# Fitting a Small Helical Binder to a DUF86 Protein, One Mutation at a Time

The target is a bacterial protein containing a DUF86 domain, DUF being short for "domain of unknown function". The binder is an 85-residue minibinder. Mutations were tried in turn, each on the best design so far, which we'll call the running best. Every structure and every verdict here was computed; nothing was measured in a lab, and whether any of these designs really binds is unknown.

Target sequence: MLRRTLFMYDEKNLIYIFTMLECTEKCWIYTKSFSDANDLVRANEQKDLNAIISLFIAIGEESKKIDNNLKEDINIKLNWSEVAGMRDKISHNYRGVDQDILWAILQKDLSVLKNALIEMLKLIDNKSLIEEFLQSPYYKHLVYLKDIIK

Starting binder sequence: SESVLQRFLRRQLASLGDDDEEARALIREALEAVSAVDEDAISPRQWLRLVINVRMYMNSDDDDSDEDEAEIREVLAEIRAARRQ

Structure prediction before any mutation:
């Protein structure tokens, strides 16, 4: 007989959501010492910028794997095509970076994304599995989820 | 100095009865593969995939367990390939 608990949403979505949350937190961790985009773009032989670009790509690619039924839930308010194209949003003539768009993503859009991802965690509602994921040292920056997901 | 993933797998193994021979064999195999590498050799994504698919396997009915087992074996193959013996 069926042993799997019937959930509205597939728990495998947690893999993608956790990955995106970790990438989002790393974007802030890597950039919190900068007060403006110009300093970020120039810092450390562009090492910080290249790390952010890689994280934006990872966020975009991971977002495509989330089930559409979860993305379409009435409680989730997010433009998923813009999330999927996050790296492309900051493109500027040839190989340049639009500093204003980059900064806006870091200061505003990632917070909106994080809130939507947390709502998805609540909809899946598997606290024990989330706590098991949080045992990994790779996700130490996500331990605040214990207080949010009841 | 047992890793977090080793502890997880031991908990799953301990929850299985003696008449769960196929499941016990799979979890032991996973534990052996994980124990044969440094935890740093297992990527965060592999870690998540292994944990979730083992959890789903442990809770599966017969129809779903083959898919969960296949995913577990895929992750284990990746981990073994990273071992560099």
């Amino acid at each position: 007989m069926l042993r799997r608990t019937l959930f509205m949403y597939d728990e495998k979505n947690l893999i993608y959501i956790f990955t995106m949350l970790e990438c989002t937190e790393k974007c802030w961790i890597y950039t919190k010492s900068f007060s403006d985009a110009n300093d970020l773009v120039r810092a450390n032989e562009q090492k910080d910028l290249n790390a952010i670009i890689s994280l934006f790509i990872a966020i975009g690619e991971e977002s495509k794997k989330i089930d559409n039924n979860l993305k379409e839930d009435i409680n989730i308010k997010l433009n998923w095509s813009e999330v999927a194209g996050m790296r492309d949003k900051i493109s500027h003539n040839y190989r340049g970076v639009d500093q204003d768009i980059l900064w806006a993503i870091l200061q505003k859009d990632l917070s909106v994304l994080k809130n939507a991802l947390i709502e998805m965690l609540k909809l899946i509602d598997n606290k024990s599995l989330i706590e098991e994921f949080l045992q990994s040292p790779y996700y130490k920056h996500l331990v605040y989820l214990k207080d949010i997901i009841k | 100095s047992e890793s977090v993933l080793q502890r997880f797998l031991r908990r799953q193994l301990a929850s299985l009865g003696d008449d769960d021979e196929e499941a016990r064999a799979l979890i032991r195999e996973a534990l052996e593969a994980v124990s044969a590498v440094d935890e740093d050799a297992i990527s965060p994504r592999q870690w998540l995939r292994l944990v979730i698919n083992v959890r789903m396997y442990m809770n599966s009915d017969d129809d779903d367990s083959d898919e969960d087992e296949a995913e577990i074996r895929e992750v284990l193959a990746e981990i073994r390939a990273a071992r560099r013996q």

The site on the target mixes greasy and charged surface. One helix offers E11, K12, I15, Y16, F18 and T19. Another stretch supplies S128, L129, E132 and F133, then runs into a loop with S136, Y138 and Y139. E62 and K65 add a pair of opposite charges.

In the starting model, the binder's third helix does most of the work. Its W47, L48, V51 and I52 pack on target residues that include I15, L129 and F133, while R45 forms a salt bridge with the target's E62. From helix 1, the binder's F8 and R11 both reach the target's E132.

## Trial 1: L48Y

Computed L to Y at position 48 vs. the running best, here the starting design: strongly negative for predicted binding. The binder's L48 sat on helix 3, packed against the target's I15, F133 and Y139. With tyrosine there, the model gave no dependable placement of the binder, so there are no new contacts to read. A plausible reason is that the larger, more polar side chain did not suit a spot filled by leucine. L48 stayed.

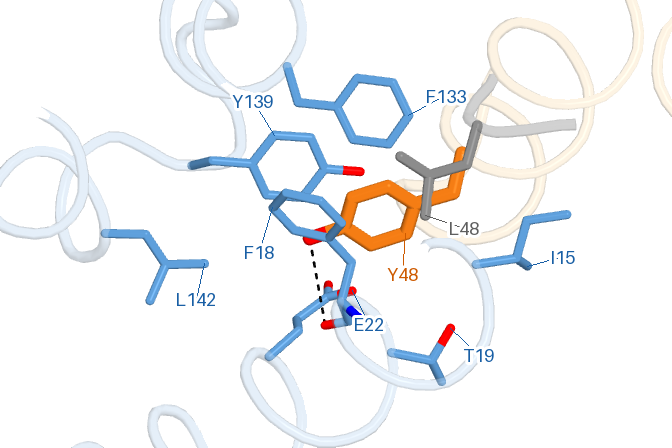
Close-up of L48Y, with the old side chain in gray, the new one in orange and target residues, including I15, F133 and Y139, in blue. Here and below, any dashes link polar atoms that lie close in one sampled model; the text goes by what most predictions agree on, which may be fewer bonds.

## Trial 2: R45W and W47T

In this binder, R to W at position 45 together with W to T at position 47 sharply reduces predicted binding. On helix 3, R45 had packed on the target's Y16 and paired with E62, though it also sat near the like-charged K65. W47 had packed on E132, F133 and S136. Again the model found no trustworthy pose. The pair removed a charge partner for E62 and a large aromatic, and the trial can't say which loss mattered more. Neither mutation was kept.

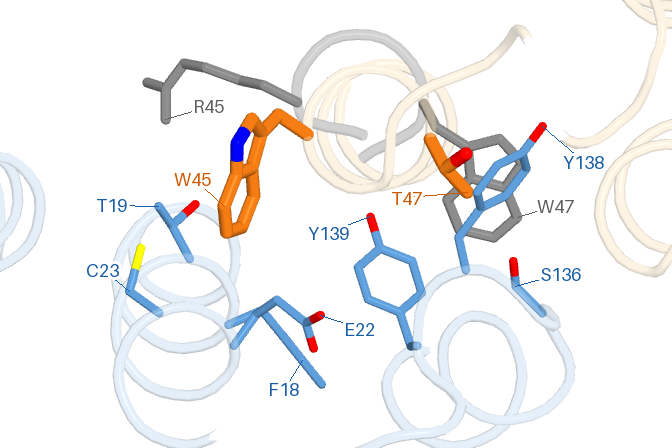
Close-up of R45W and W47T, with target residues including T19, S136, Y138 and Y139.

## Trial 3: W47F

As long as W to F at position 47 is included, the binder is predicted to outbind the running best by a large margin. W47 had packed on the target's E132, F133 and S136. F47 kept F133 and S136, gave up E132 and picked up Y139. Elsewhere, the binder's V4 now packed on S136 and its R55 on L129, while P44's backbone hydrogen bond to Y139 was lost. The likely reason is size: phenylalanine stays aromatic but takes less room. F47 was carried forward.

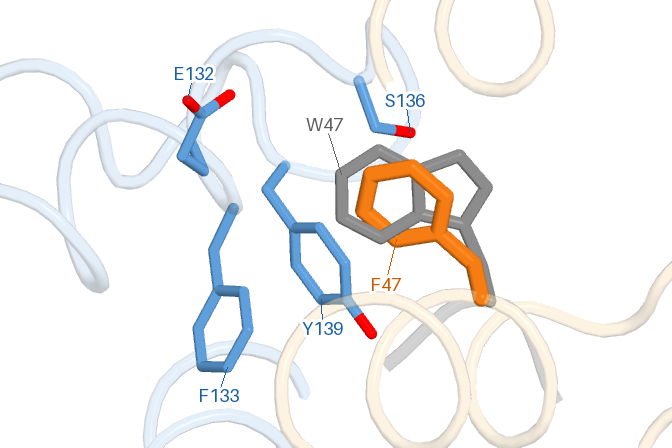
Close-up of W47F, with the target's E132, F133, S136 and Y139.

## Trial 4: V51M and M56A

For binding to the target, V to M at position 51 with M to A at position 56 is predicted to be detrimental. V51 had packed on the target's F133; M51 held that contact and added E132. Position 56, further along helix 3, went from grazing R4 and E11 to grazing K12. Other contacts were traded: R55 swapped a hydrogen bond to S128 for a salt bridge with E11, and V4 lost S136. The contacts don't clearly explain the drop, and the two changes can't be separated. Both were dropped.

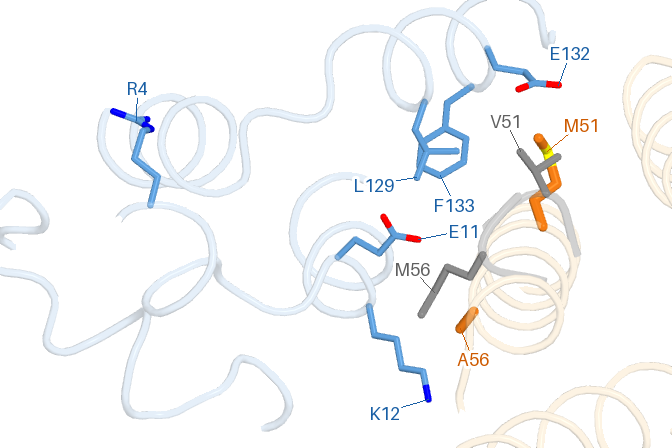
Close-up of V51M and M56A, with target residues including E11, K12, E132 and F133.

## Trial 5: F8L and M56V

Computed F to L at position 8 and M to V at position 56 vs. the running best: negative for predicted binding. On helix 1, F8 had packed on the target's E132, and L8 did the same. V56 made only light contact with E11. Meanwhile V4 lost its packing on S136, and F47 lost Y139. Those losses may account for the result, but nothing here shows which mutation caused them. F8 and M56 remained.

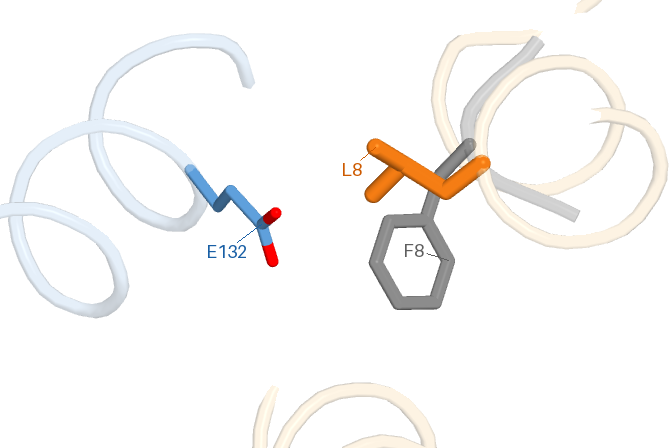
Close-up of F8L, with the target's E132.

## Trial 6: R55Y and M56Q

In this binder, R to Y at position 55 combined with M to Q at position 56 boosts predicted binding. R55, on helix 3, had bonded to the target's S128, packed on L129 and paired with E132. Y55 gave up S128 and E132 but kept L129, and it both packed on and hydrogen-bonded to N126. Where M56 had only grazed the target, Q56 hydrogen-bonded to D10 and E11 and packed on K12. A polar side chain plausibly suits that polar patch better than methionine, though the two mutations were tested only as a pair. Both were carried forward, alongside F47.

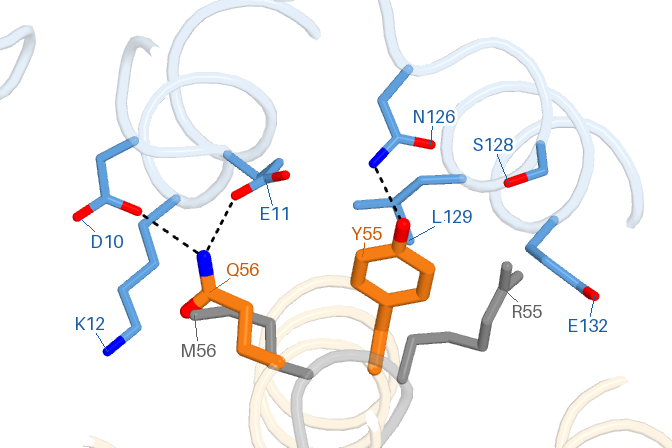
Close-up of R55Y and M56Q, with target residues including D10, E11, K12, N126 and L129.

## Trial 7: P44G

As long as P to G at position 44 is included, the binder is predicted to track the running best closely. P44, at the start of helix 3, had packed on the target's Y138. G44 made no lasting contact, as might be expected of a residue without a side chain. The whole pose also changed, so a comparison contact by contact means little. P44 was retained.

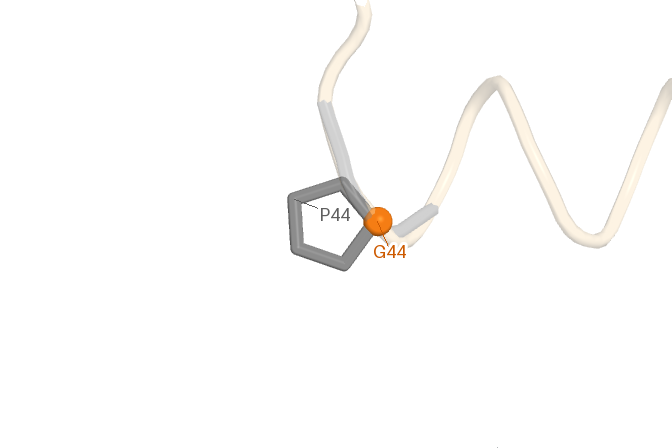
Close-up of P44G, with the old binder laid onto the new pose and no target residue near enough to be drawn.

## Trial 8: L48E

For binding to the target, L to E at position 48 is predicted to be strongly detrimental. E48 still packed on the target's I15, F133 and Y139, as L48 had, and even gained a hydrogen bond to Y139. Nearby, however, F47 let go of F133 and Y139 and moved onto Y138. The probable problem is a negative charge placed against a largely greasy surface, which one hydrogen bond doesn't repay. L48 stayed.

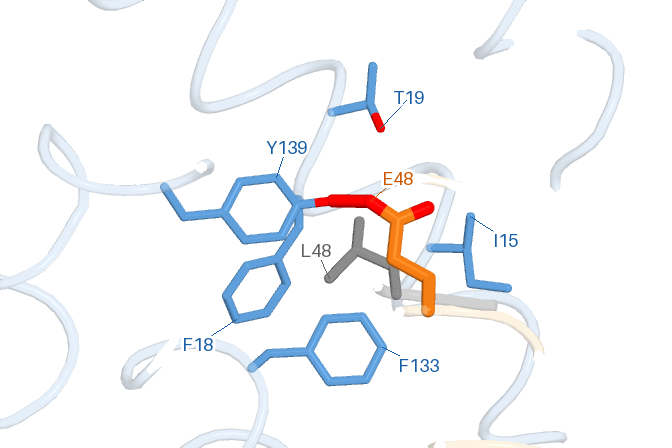
Close-up of L48E, with target residues including I15, F133 and Y139.

## Trial 9: N53M and Y55W

Computed N to M at position 53 and Y to W at position 55 vs. the running best: flat for predicted binding. N53 had hydrogen-bonded to the target's K12, and M53 only brushed it. W55 kept its packing on N126 and L129, added E11, and exchanged the hydrogen bond to N126 for one to S128. Gains at 55 may have offset the loss at 53, but the trial doesn't isolate either. The running best was unchanged.

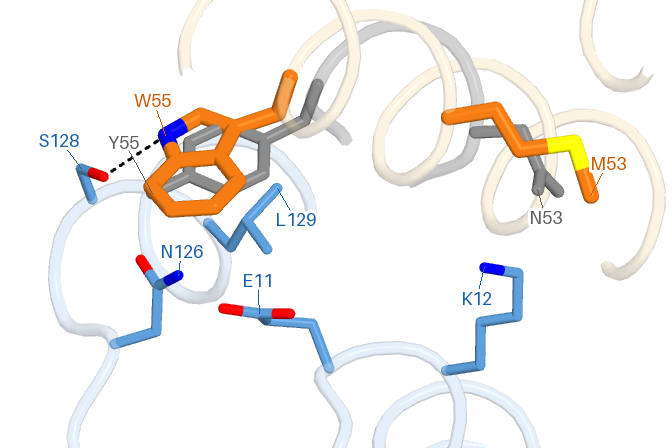
Close-up of N53M and Y55W, with the target's E11, K12, N126, S128 and L129.

## Trial 10: P44G and Y55S

In this binder, P to G at position 44 with Y to S at position 55 reduces predicted binding. G44 made a backbone hydrogen bond to the target's Y139. S55 lost the contacts with N126 and only skimmed L129. Because P44G alone had been level on this same background, the drop points toward Y55S, and serine is probably too small to replace the tyrosine. Neither mutation was adopted.

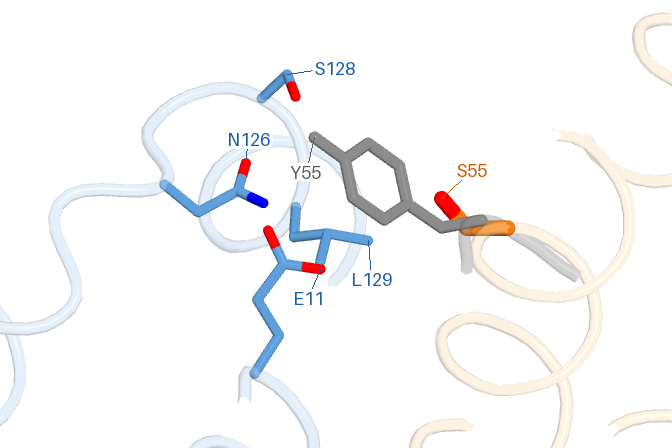
Close-up of Y55S, with the target's E11, N126, S128 and L129.

## Trial 11: F47V and N53D

As long as F to V at position 47 and N to D at position 53 are included, the binder is predicted to underperform the running best. F47 had packed on the target's F133, S136 and Y139; V47 held none of them steadily. D53 replaced N53's hydrogen bond to K12 with a salt bridge, a sensible match of charges. The lost aromatic packing is the likelier culprit, although the mutations were not tested apart. F47 and N53 were kept.

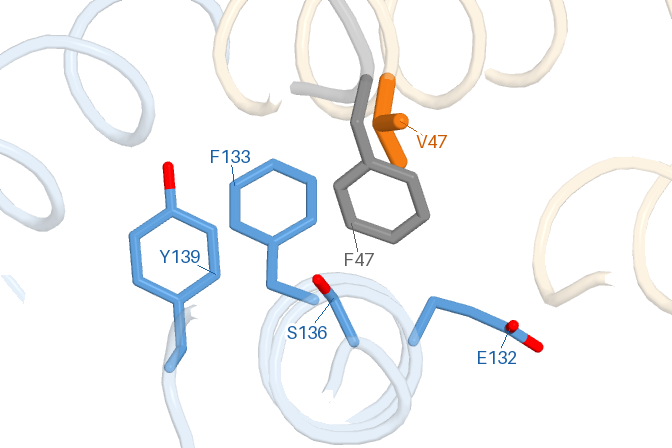
Close-up of F47V, with the target's E132, F133, S136 and Y139.

## Trial 12: E39I and Y55R

For binding to the target, E to I at position 39 plus Y to R at position 55 is predicted to be detrimental. E39, in a loop, had only touched the target's Y138 lightly, and I39 had no stable contact. R55 brought back the starting residue and its contacts: a hydrogen bond to S128, packing on L129 and a salt bridge with E132. It lost N126, and Q56 lost its bond to D10. Those losses may matter, but the blame can't be divided. Y55 remained.

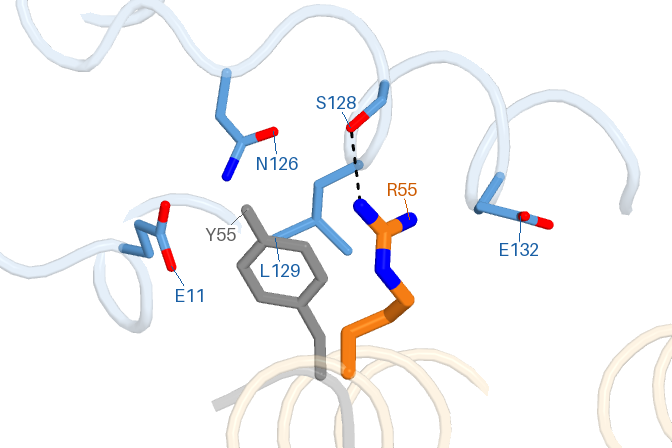
Close-up of Y55R, with target residues including N126, S128, L129 and E132.

## Trial 13: R45W

Computed R to W at position 45 vs. the running best: negative for predicted binding. This time the mutation stood alone, and the model did place the tryptophan, packed on the target's I15. What disappeared was R45's salt bridge with E62. The new greasy contact apparently did not make up for that lost charge pairing. R45 was retained.

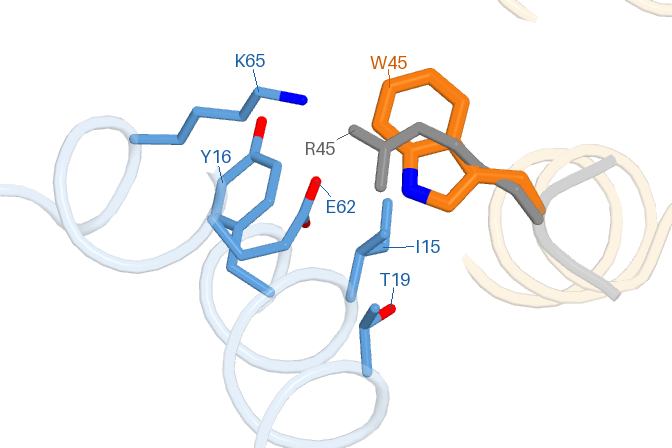
Close-up of R45W, with target residues including I15, E62 and K65.

## Trial 14: V51S

In this binder, V to S at position 51 sharply reduces predicted binding. S51 still touched the target's F133, just as V51 had, but the neighboring I52 lost its packing on L129. Serine is smaller and more polar than valine, so it probably makes a poorer partner for a phenylalanine. V51 stayed.

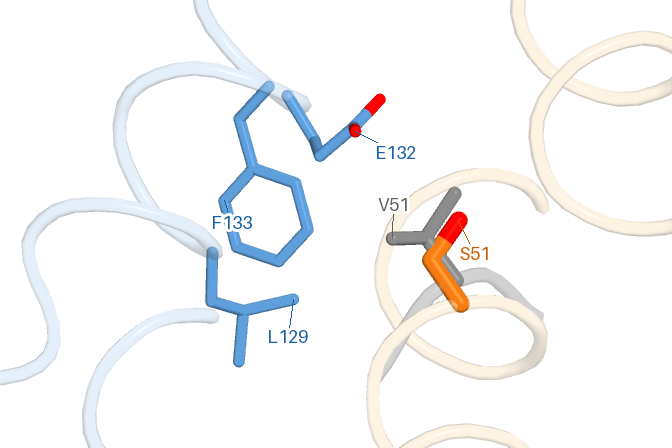
Close-up of V51S, with the target's L129, E132 and F133.

## Trial 15: L5P and I52V

As long as L to P at position 5 and I to V at position 52 are included, the binder is predicted to outbind the running best. Position 5, on helix 1, had no steady contact with the target before or after. V52 kept I52's packing on E11, K12, I15 and F133, losing only L129. Around them, P44 gained packing on Y139 and Y55 on E11, while F47 lost Y139. The contacts don't settle why this helped, or which mutation was responsible. Both joined F47, Y55 and Q56 in the running best.

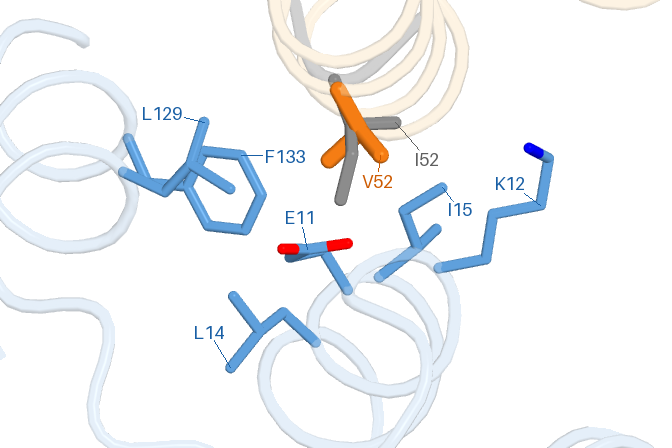
Close-up of I52V, with target residues including E11, K12, I15, L129 and F133.

## Trial 16: R11H and V51W

For binding to the target, R to H at position 11 with V to W at position 51 is predicted to be strongly detrimental. On helix 1, R11 had formed a salt bridge with the target's E132; H11 reached nothing steadily. W51 packed on L129, E132 and F133, more than V51 had, yet F8 lost E132 and F47 lost F133. The bulky tryptophan may have crowded its neighbors, but the lost salt bridge could also be to blame. Both were rejected.

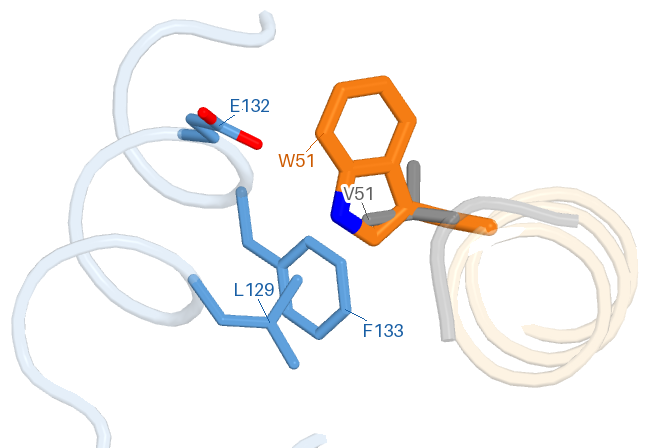
Close-up of V51W, with the target's L129, E132 and F133.

## Trial 17: F8A and L48Y

Computed F to A at position 8 and L to Y at position 48 vs. the running best: negative for predicted binding. The binder took up a different pose. A8 merely grazed the target's S54, while Y48 packed on T19, C23, K26 and L55 and hydrogen-bonded to K26. The original contacts of F8 with E132, and of L48 with I15, F133 and Y139, were gone. New contacts for the tyrosine evidently did not compensate in the prediction. F8 and L48 were kept.

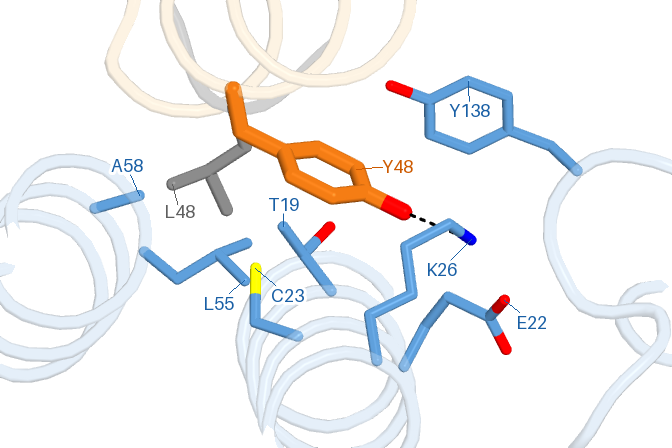
Close-up of L48Y, with the old binder laid onto the new pose and target residues including T19, C23, K26 and L55.

## Trial 18: Y55F and Q56V

In this binder, Y to F at position 55 together with Q to V at position 56 sharply reduces predicted binding. Y55 had packed on the target's E11 and L129 and hydrogen-bonded to N126. F55 packed on N126, S128 and L129 but lost the hydrogen bond. Q56 had hydrogen-bonded to D10, E11 and K12, whereas V56 just packed on E11. The shared theme is lost polar contact, the likely reason for the fall. Y55 and Q56 stayed.

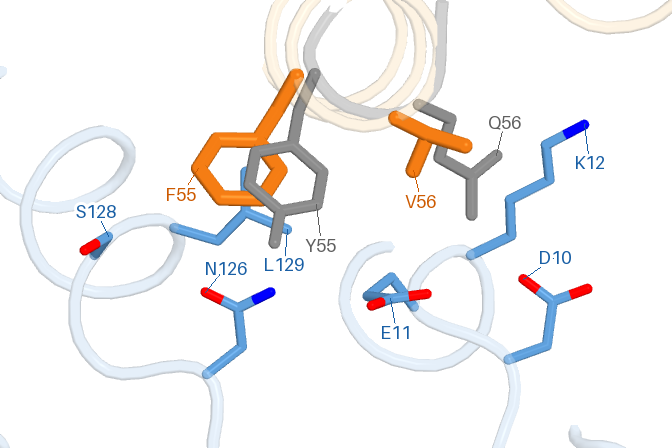
Close-up of Y55F and Q56V, with target residues including D10, E11, K12, N126 and L129.

## Trial 19: R45E and E71P

As long as R to E at position 45 and E to P at position 71 are included, the binder is predicted to track the running best closely. R45 had packed on the target's Y16 and paired with E62, close to K65. E45 only brushed Y139. On helix 4, E71 had grazed K12, and P71 touched nothing steadily. Giving up the E62 salt bridge also removed the crowding of like charges near K65, which may be why little changed. The running best stood.

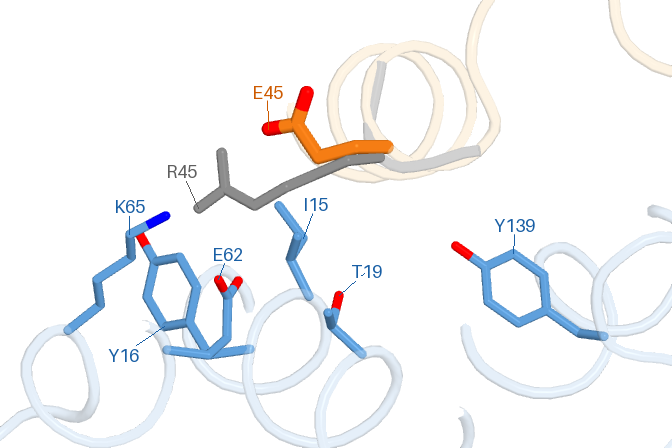
Close-up of R45E, with target residues including Y16, E62, K65 and Y139.

## The final design

The overall best is the design from trial 15. It differs from the start by L5P, W47F, I52V, R55Y and M56Q, and is predicted to bind far better than the starting design.

Final binder sequence: SESVPQRFLRRQLASLGDDDEEARALIREALEAVSAVDEDAISPRQFLRLVVNVYQYMNSDDDDSDEDEAEIREVLAEIRAARRQ

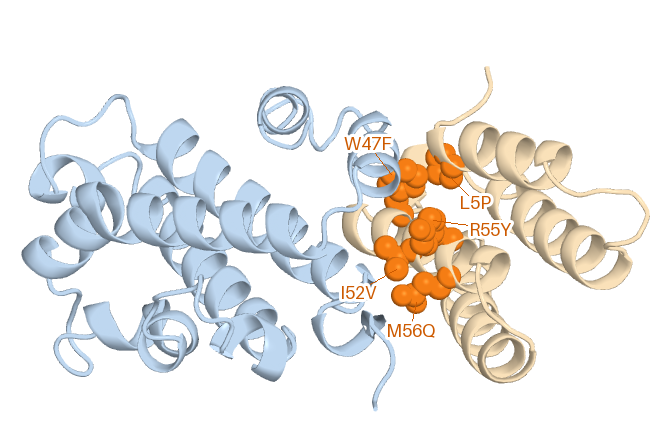
The whole final complex, with the target in pale blue, the binder in pale orange and the side chains that differ from the start as orange spheres.

## What this target wants from a binder

The predictions favor a third helix with a greasy face and polar residues toward its end. Position 48 carries much of that face. Leucine packs there on the target's I15, F133 and Y139, and both glutamate and tyrosine fared worse, though one of the tyrosine trials also changed F8. Position 51, against F133, favors valine. Serine alone was far worse, and methionine and tryptophan also lost ground, each alongside another mutation. At position 52, valine or isoleucine can cover I15 and F133; valine came with the better design, but so did L5P.

Position 47 favors a mid-sized aromatic. Phenylalanine clearly beat tryptophan on its own, while threonine and valine did poorly in paired trials.

Position 55 favors a large aromatic that can also form a hydrogen bond near N126 and S128. Tyrosine did well, tryptophan looked comparable, and serine looked too small. Phenylalanine and arginine also fell short, but only in combination with other changes. Next door, position 56 seems to want a polar side chain for D10, E11 and K12. Glutamine fits, and alanine and valine appeared only in weaker designs, always with a partner mutation.

Charge needs a lighter touch. Arginine at position 45 can pair with E62, and replacing it with tryptophan cost predicted binding, yet glutamate was tolerated alongside E71P. Arginine at position 11 pairs with E132 and is a reasonable one to keep, though its loss was never tested alone. Position 44 looks forgiving, since glycine matched proline there.

What the predictions warn against most plainly is putting charge or polarity into the greasy center at 48 and 51. They also caution against counting contacts as a guide: several losing mutations kept their old contacts or gained new ones, while their neighbors lost their grip.